Interviewer: The target is a DUF2716 domain-containing protein from Actinomycetes: MTWSPDEVEPPIRVEDVSSAGWIEENVGGFDSGVHALLPAGFEAYVRLLHPSEPSDGRFERWAEVAQRSGRTLHPLARFEDVAGPGDEPPWQGSLPAPVLAALCPVLAAETGTPRQCLFGLWEGWGWSDAGGPMVQLSGRAYTLYEGPIEAALATGDRSAGVFFPQSPNLWWPRDRAWCVATDVDLDSTYIGGSARLAERLAGEPDIEVVPVALNDRLG

The starting binder is: DEKLRRLLRRSSGIALRFGRTARAQGFSVDEALRIVRENVDDEIYAFVEPRIRADEAEEERRR

In silico complex, binder last:
């Protein structure tokens, strides 16, 4: 049996949100670009481009879309800058499962605390329990959870008889070696971490990243 | 349920992703589309339905 939602334990709700203070105190305002999502202080920042899904289960890199359209992919491109008529927009607000599954082992190798990660889920999804204290960042509220890194594969809605995965909107390990942010309205995920993490991500066949600066616009 | 309706009405992309997820988990085309139809407005449904049906046609061609 390959992966299924029943094989991975969901993360556990954490009511003490003080572990998010290092982010809350160190991000910029709503309109401060990448810095609205990620704290300063990392060696490198990358933008992970969510793949296009032109048909069920078929994923394409933005580079492939750009090549087909005869257009140039640059680090601040919007999908519409590279897409032609009929190209399918990437997922917004969540990483598709194959990308998330490729991402977790790379992130785990780049922290001393891979079994102690914090996950923020946007309260506006409506499926998470919104009662109690929340993390506040750039005008959004997140319920906080804790678990091993693979728990990121088990976040999502289950109320309709369908497990509808929703990757964490914000997550980091307890030792703060990296921070990952997927804003609900964006087709990209932003990651801050070591230069080695950025290099490893660029080398993964199922992950497409471009380097960004903290003050670059979100895309 | 109200939670599902709020989720699927957020965008046509999310609604399409839900339909594809349901199909991957064994729901028929008609059942996946019925769930989407019940939870979204006409504009989102008009975006989702032809794409789910095109997925089915492509699956048949790849077989």

Designer: All structures and outcomes here are computed predictions, not lab measurements.

Interviewer: What does K3L do in the binder's first helix?

Designer: Predicted binding is essentially unchanged, so Lys3 stays. Lysine rests against target Gly126, and leucine also reaches Trp127, with no evident benefit.

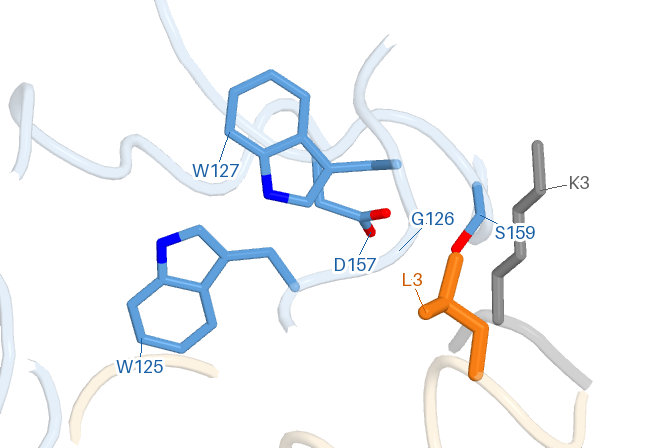
K3L near target Gly126 and Trp127, with the old side chain gray, the new one orange and target residues blue. Dashes in these pictures mark polar contacts in a single prediction; the text counts only contacts that most of the models share.

Interviewer: How about L16K with D55N?

Designer: That is a large predicted loss. Binder Leu16 has no stable contact, while Asp55 lies against target Ser55 and Asp56, hydrogen bonding to the latter's backbone. The variant cannot be placed reliably, and neither swap can be blamed alone.

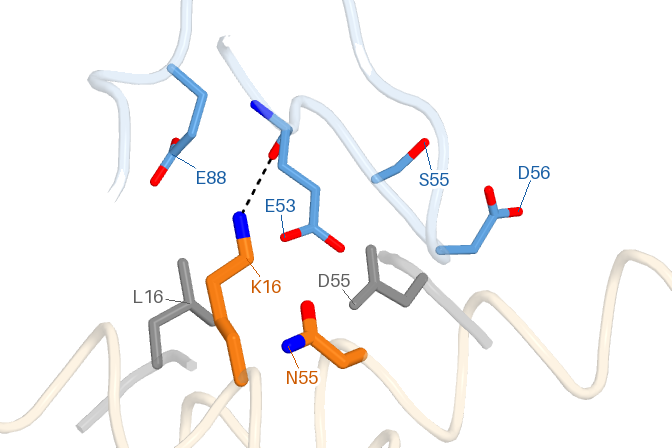
L16K and D55N with target Glu53, Ser55, Asp56 and Glu88.

Interviewer: And R17Y, in the second helix?

Designer: It is predicted to weaken binding greatly, leaving no dependable pose. Binder Arg17 lies against target Trp91 and Phe164 and hydrogen bonds to Ser94 and Gln166. A rigid ring probably cannot reproduce that mix of packing and polar reach.

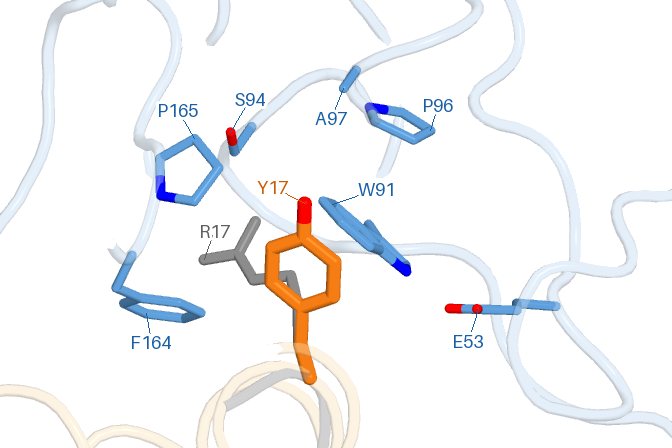
R17Y laid onto the earlier pose, near target Trp91, Ser94 and Phe164.

Interviewer: What comes of F27Y with E58F?

Designer: The pair is predicted to bind worse. Either ring at binder loop position 27 meets target Val162, and position 58 only grazes the target before and after. These contacts don't explain the loss.

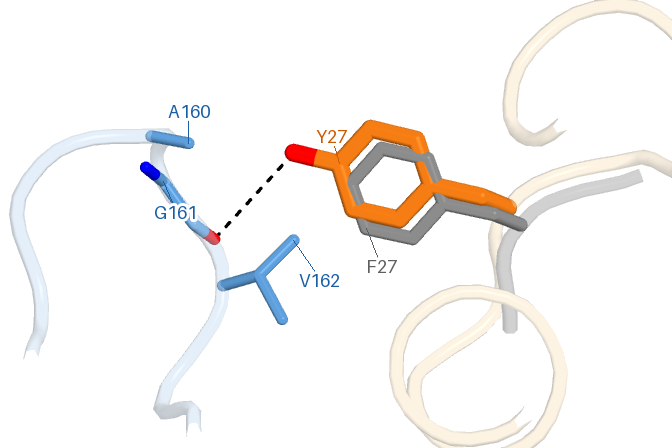
F27Y beside target Ala160, Gly161 and Val162.

Interviewer: What about R20N?

Designer: It is predicted to impair binding. Binder Arg20 makes a salt bridge and a backbone hydrogen bond with target Glu53 and touches Ser55 and Asp56. Asparagine keeps none of this, presumably being too short and uncharged. Binder Arg17 takes over the bridge, but Arg51 loses its own to target Glu88.

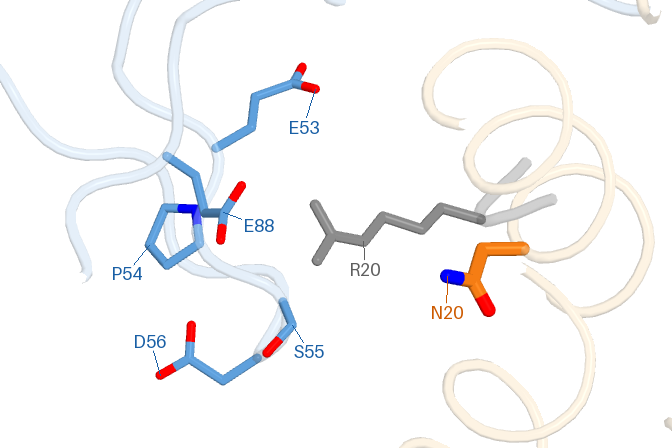
R20N near target Glu53, Ser55 and Asp56.

Interviewer: And R62W, in the fourth helix?

Designer: The prediction hardly moves, so the starting design remains the running best. Binder Arg62 sits against target Arg58. Tryptophan removes that like-charge pairing but also most of the contact, and the effects may cancel.

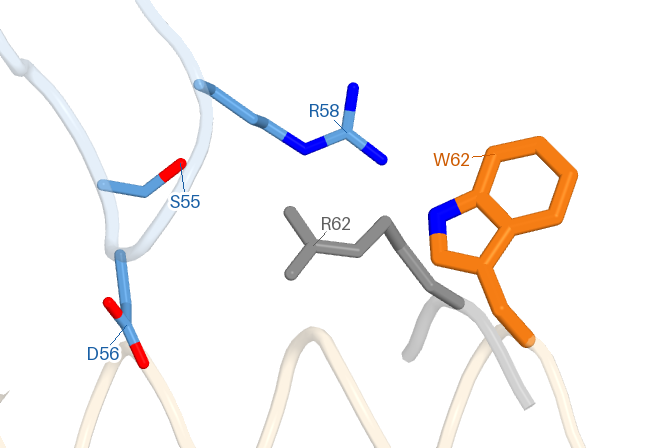
R62W near target Asp56 and Arg58.

Interviewer: How does G13R fare?

Designer: It brings a predicted gain and becomes the running best. Binder Gly13, in the second helix, has no lasting contact, whereas arginine forms a salt bridge with target Glu88 and leans on Pro89. That apparently outweighs the hydrogen bonds lost by binder Arg17 and Arg20.

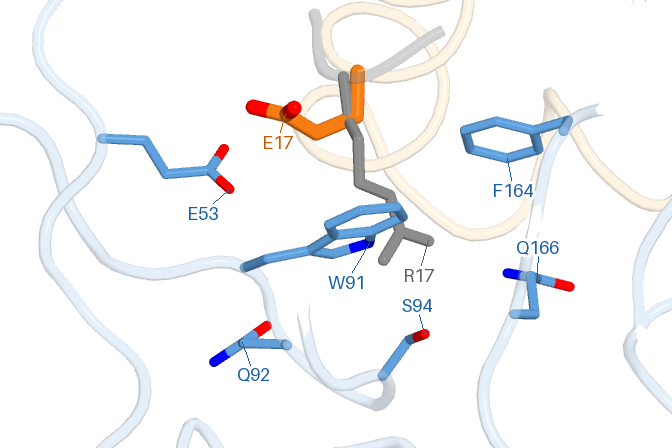
R17E, a swap from the following trial, near target Trp91, Ser94 and Phe164.

Interviewer: Stepping back to the starting design, just before G13R, what does R10V with R17E do?

Designer: It is predicted to bind far worse than that design, with no reliable placement. Binder Arg10 normally touches target Trp122 and forms a salt bridge with Asp185. Valine cannot make that bridge, and glutamate reverses the charge at binder position 17, so either swap could be responsible. Only G13R carries forward.

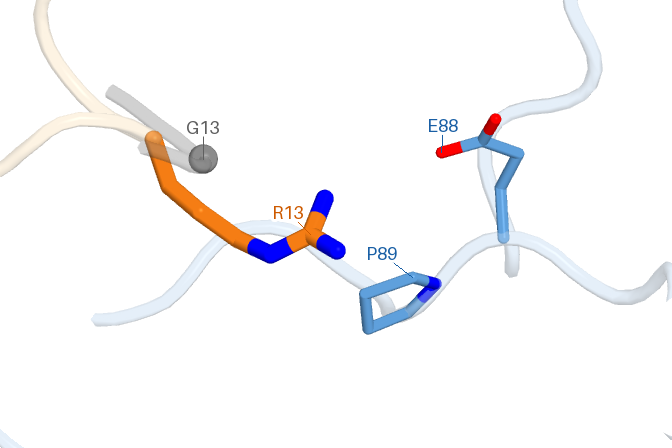
G13R beside target Glu88 and Pro89.

Interviewer: With Arg13 in place, what about L4Y and A22L?

Designer: The predicted loss is large. Binder Leu4 skims the target near Asp157, while tyrosine finds no stable contact. Position 22 meets target Val162 as either alanine or leucine. The pose shifts and binder Arg13 loses its salt bridge, perhaps because the added bulk fits poorly.

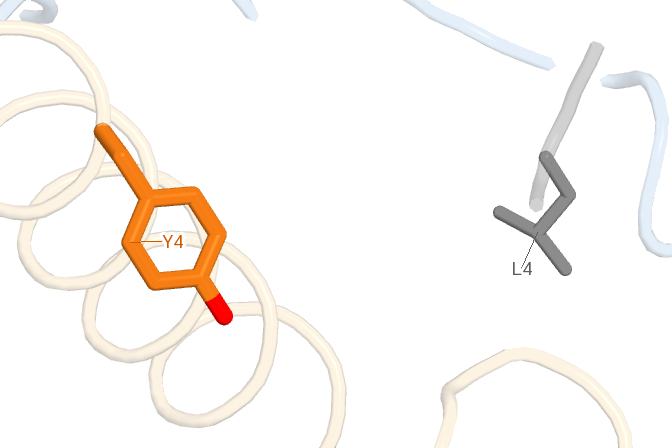
L4Y with the old binder laid onto the new pose and no target residue close enough to draw.

Interviewer: What does K3R do?

Designer: It leaves predicted binding about level and is not kept. Both positive side chains lie against target Gly126 and Trp127.

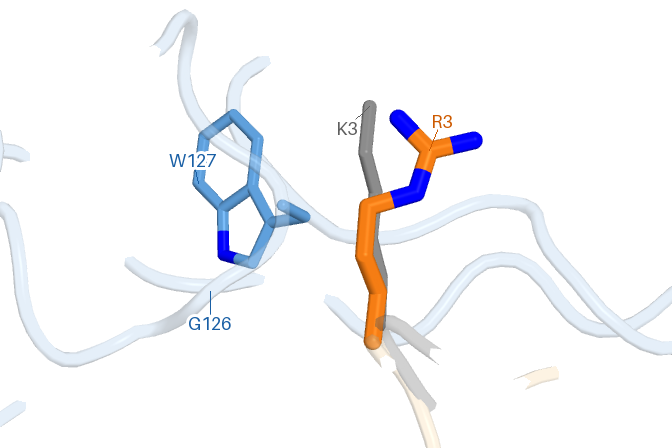
K3R beside target Gly126 and Trp127.

Interviewer: And A24R?

Designer: There is no real predicted change, so the running best stands. Binder Ala24 has no steady partner, and arginine merely brushes target Gly57, Phe59 and Trp91.

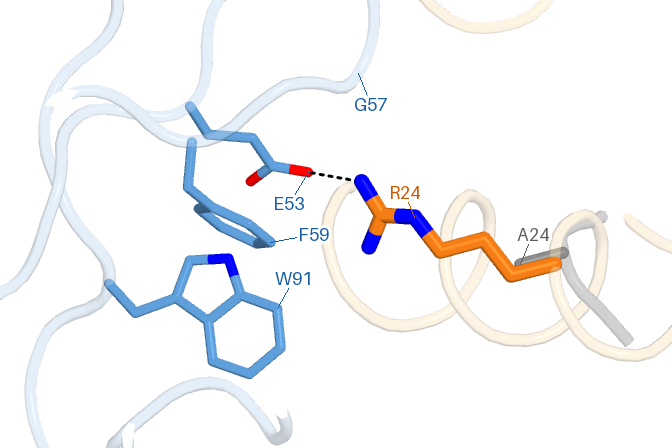
A24R near target Glu53, Gly57, Phe59 and Trp91.

Interviewer: How about E58N?

Designer: This trial is also neutral in the prediction. Binder Glu58 makes no lasting contact and asparagine only grazes target Ser55, suggesting a peripheral position.

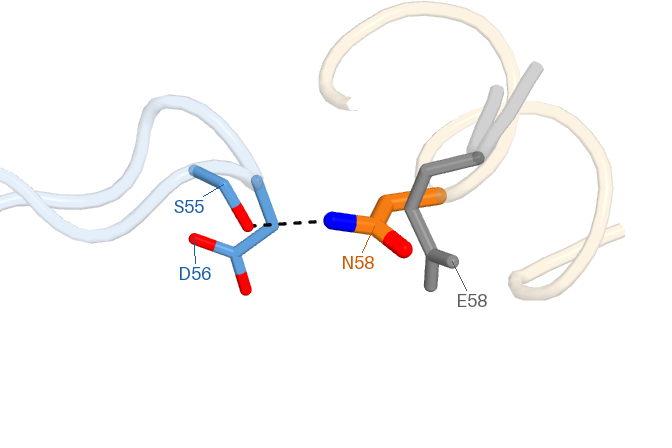
E58N near target Ser55 and Asp56.

Interviewer: What happens with Q25F?

Designer: It is predicted to impair binding severely, and no trustworthy pose emerges. Binder Gln25 hydrogen bonds to the backbone of target Phe163. A phenylalanine side chain cannot do that, and its bulk may also interfere.

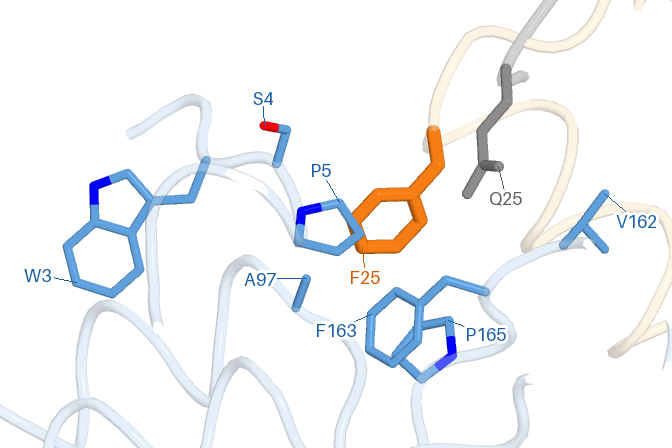
Q25F near target Val162, Phe163 and Pro165.

Interviewer: And K3R together with L7I?

Designer: They are predicted to strengthen binding, and both join the running best. Binder Arg3 keeps lysine's contacts and adds a hydrogen bond to the backbone of target Gly126. Binder position 7 stays on target Phe164 but trades Trp125 for Trp127 and Asp157, while binder Arg10 picks up Trp125. Since K3R alone is neutral, the branched isoleucine probably matters, by itself or in partnership.

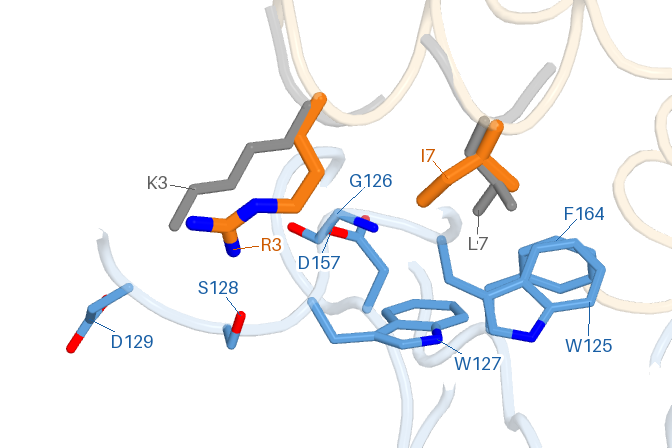
K3R and L7I among target Trp125, Gly126, Trp127, Asp157 and Phe164.

Interviewer: What about A24R with V29A?

Designer: This variant is predicted to bind better and becomes the running best. Unlike alanine, binder Arg24 forms a salt bridge with target Glu53. Position 29, in the binder's third helix, has no stable contact either way. A24R alone is neutral on the earlier design, so the bridge may depend on V29A or on the first-helix swaps.

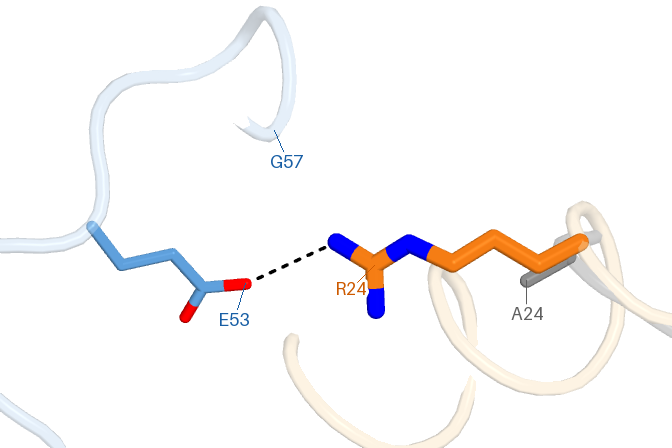
A24R near target Glu53 and Gly57.

Interviewer: How do R3F and L4F fare?

Designer: They give a large predicted loss. Binder Arg3 touches target Trp125 and Trp127, hydrogen bonds to Gly126 and pairs with Asp157, whereas phenylalanine only rests against Asp157 and Phe164. Binder position 4 moves from target Asp157 to Ala160, and binder Arg13 loses its salt bridge. The missing polar contacts are a plausible cause, though neither swap is isolated.

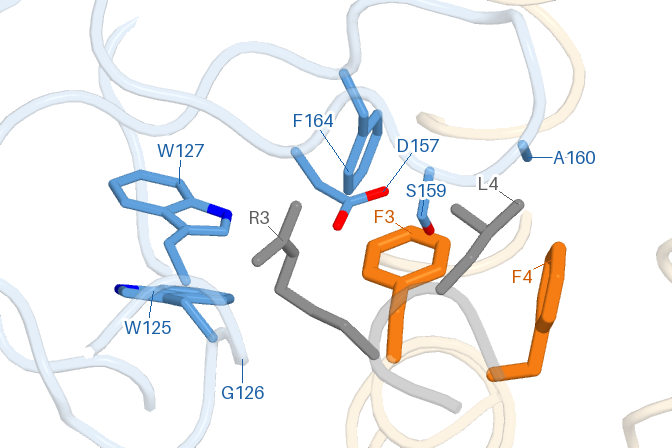
R3F and L4F near target Trp125, Asp157, Ala160 and Phe164.

Interviewer: Which design is best overall?

Designer: The one carrying K3R, L7I, G13R, A24R and V29A, which is predicted to bind far better than the start: DERLRRILRRSSRIALRFGRTARRQGFSADEALRIVRENVDDEIYAFVEPRIRADEAEEERRR

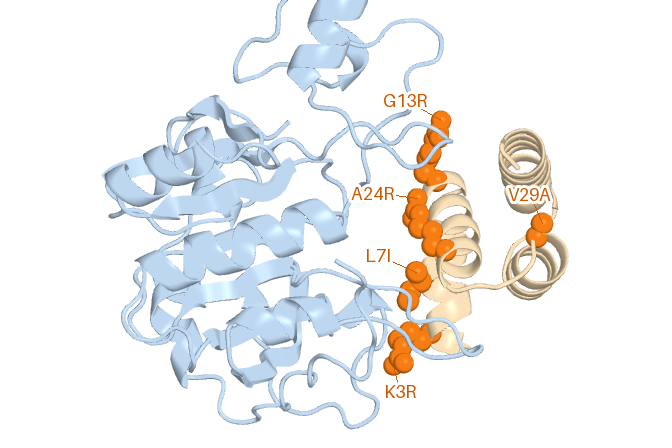
The final complex, with the target pale blue, the binder pale orange and changed side chains as orange spheres.

Interviewer: So what does this target want from a binder?

Designer: The predictions favor a largely nonpolar center ringed by arginines. Binder Ile7, Ile14, Phe18 and Thr21 gather on target Phe164, while binder Phe18, Ala22 and Phe27 cover target Val162. Beside them, the binder appears to need arginine's packing and hydrogen bonding at 17, and a side chain at 25, like glutamine, that can bond to the target's backbone.

Around that center, long positive side chains meet the target's acids: binder Arg3 pairs with Asp157, Arg10 with Asp185, Arg13 and Arg20 with Glu88, and Arg24 with Glu53. The predictions disfavor aromatic rings at binder positions 17 and 25 and a short neutral residue at 20. Rings at 4 also look risky, though that evidence comes only from paired swaps.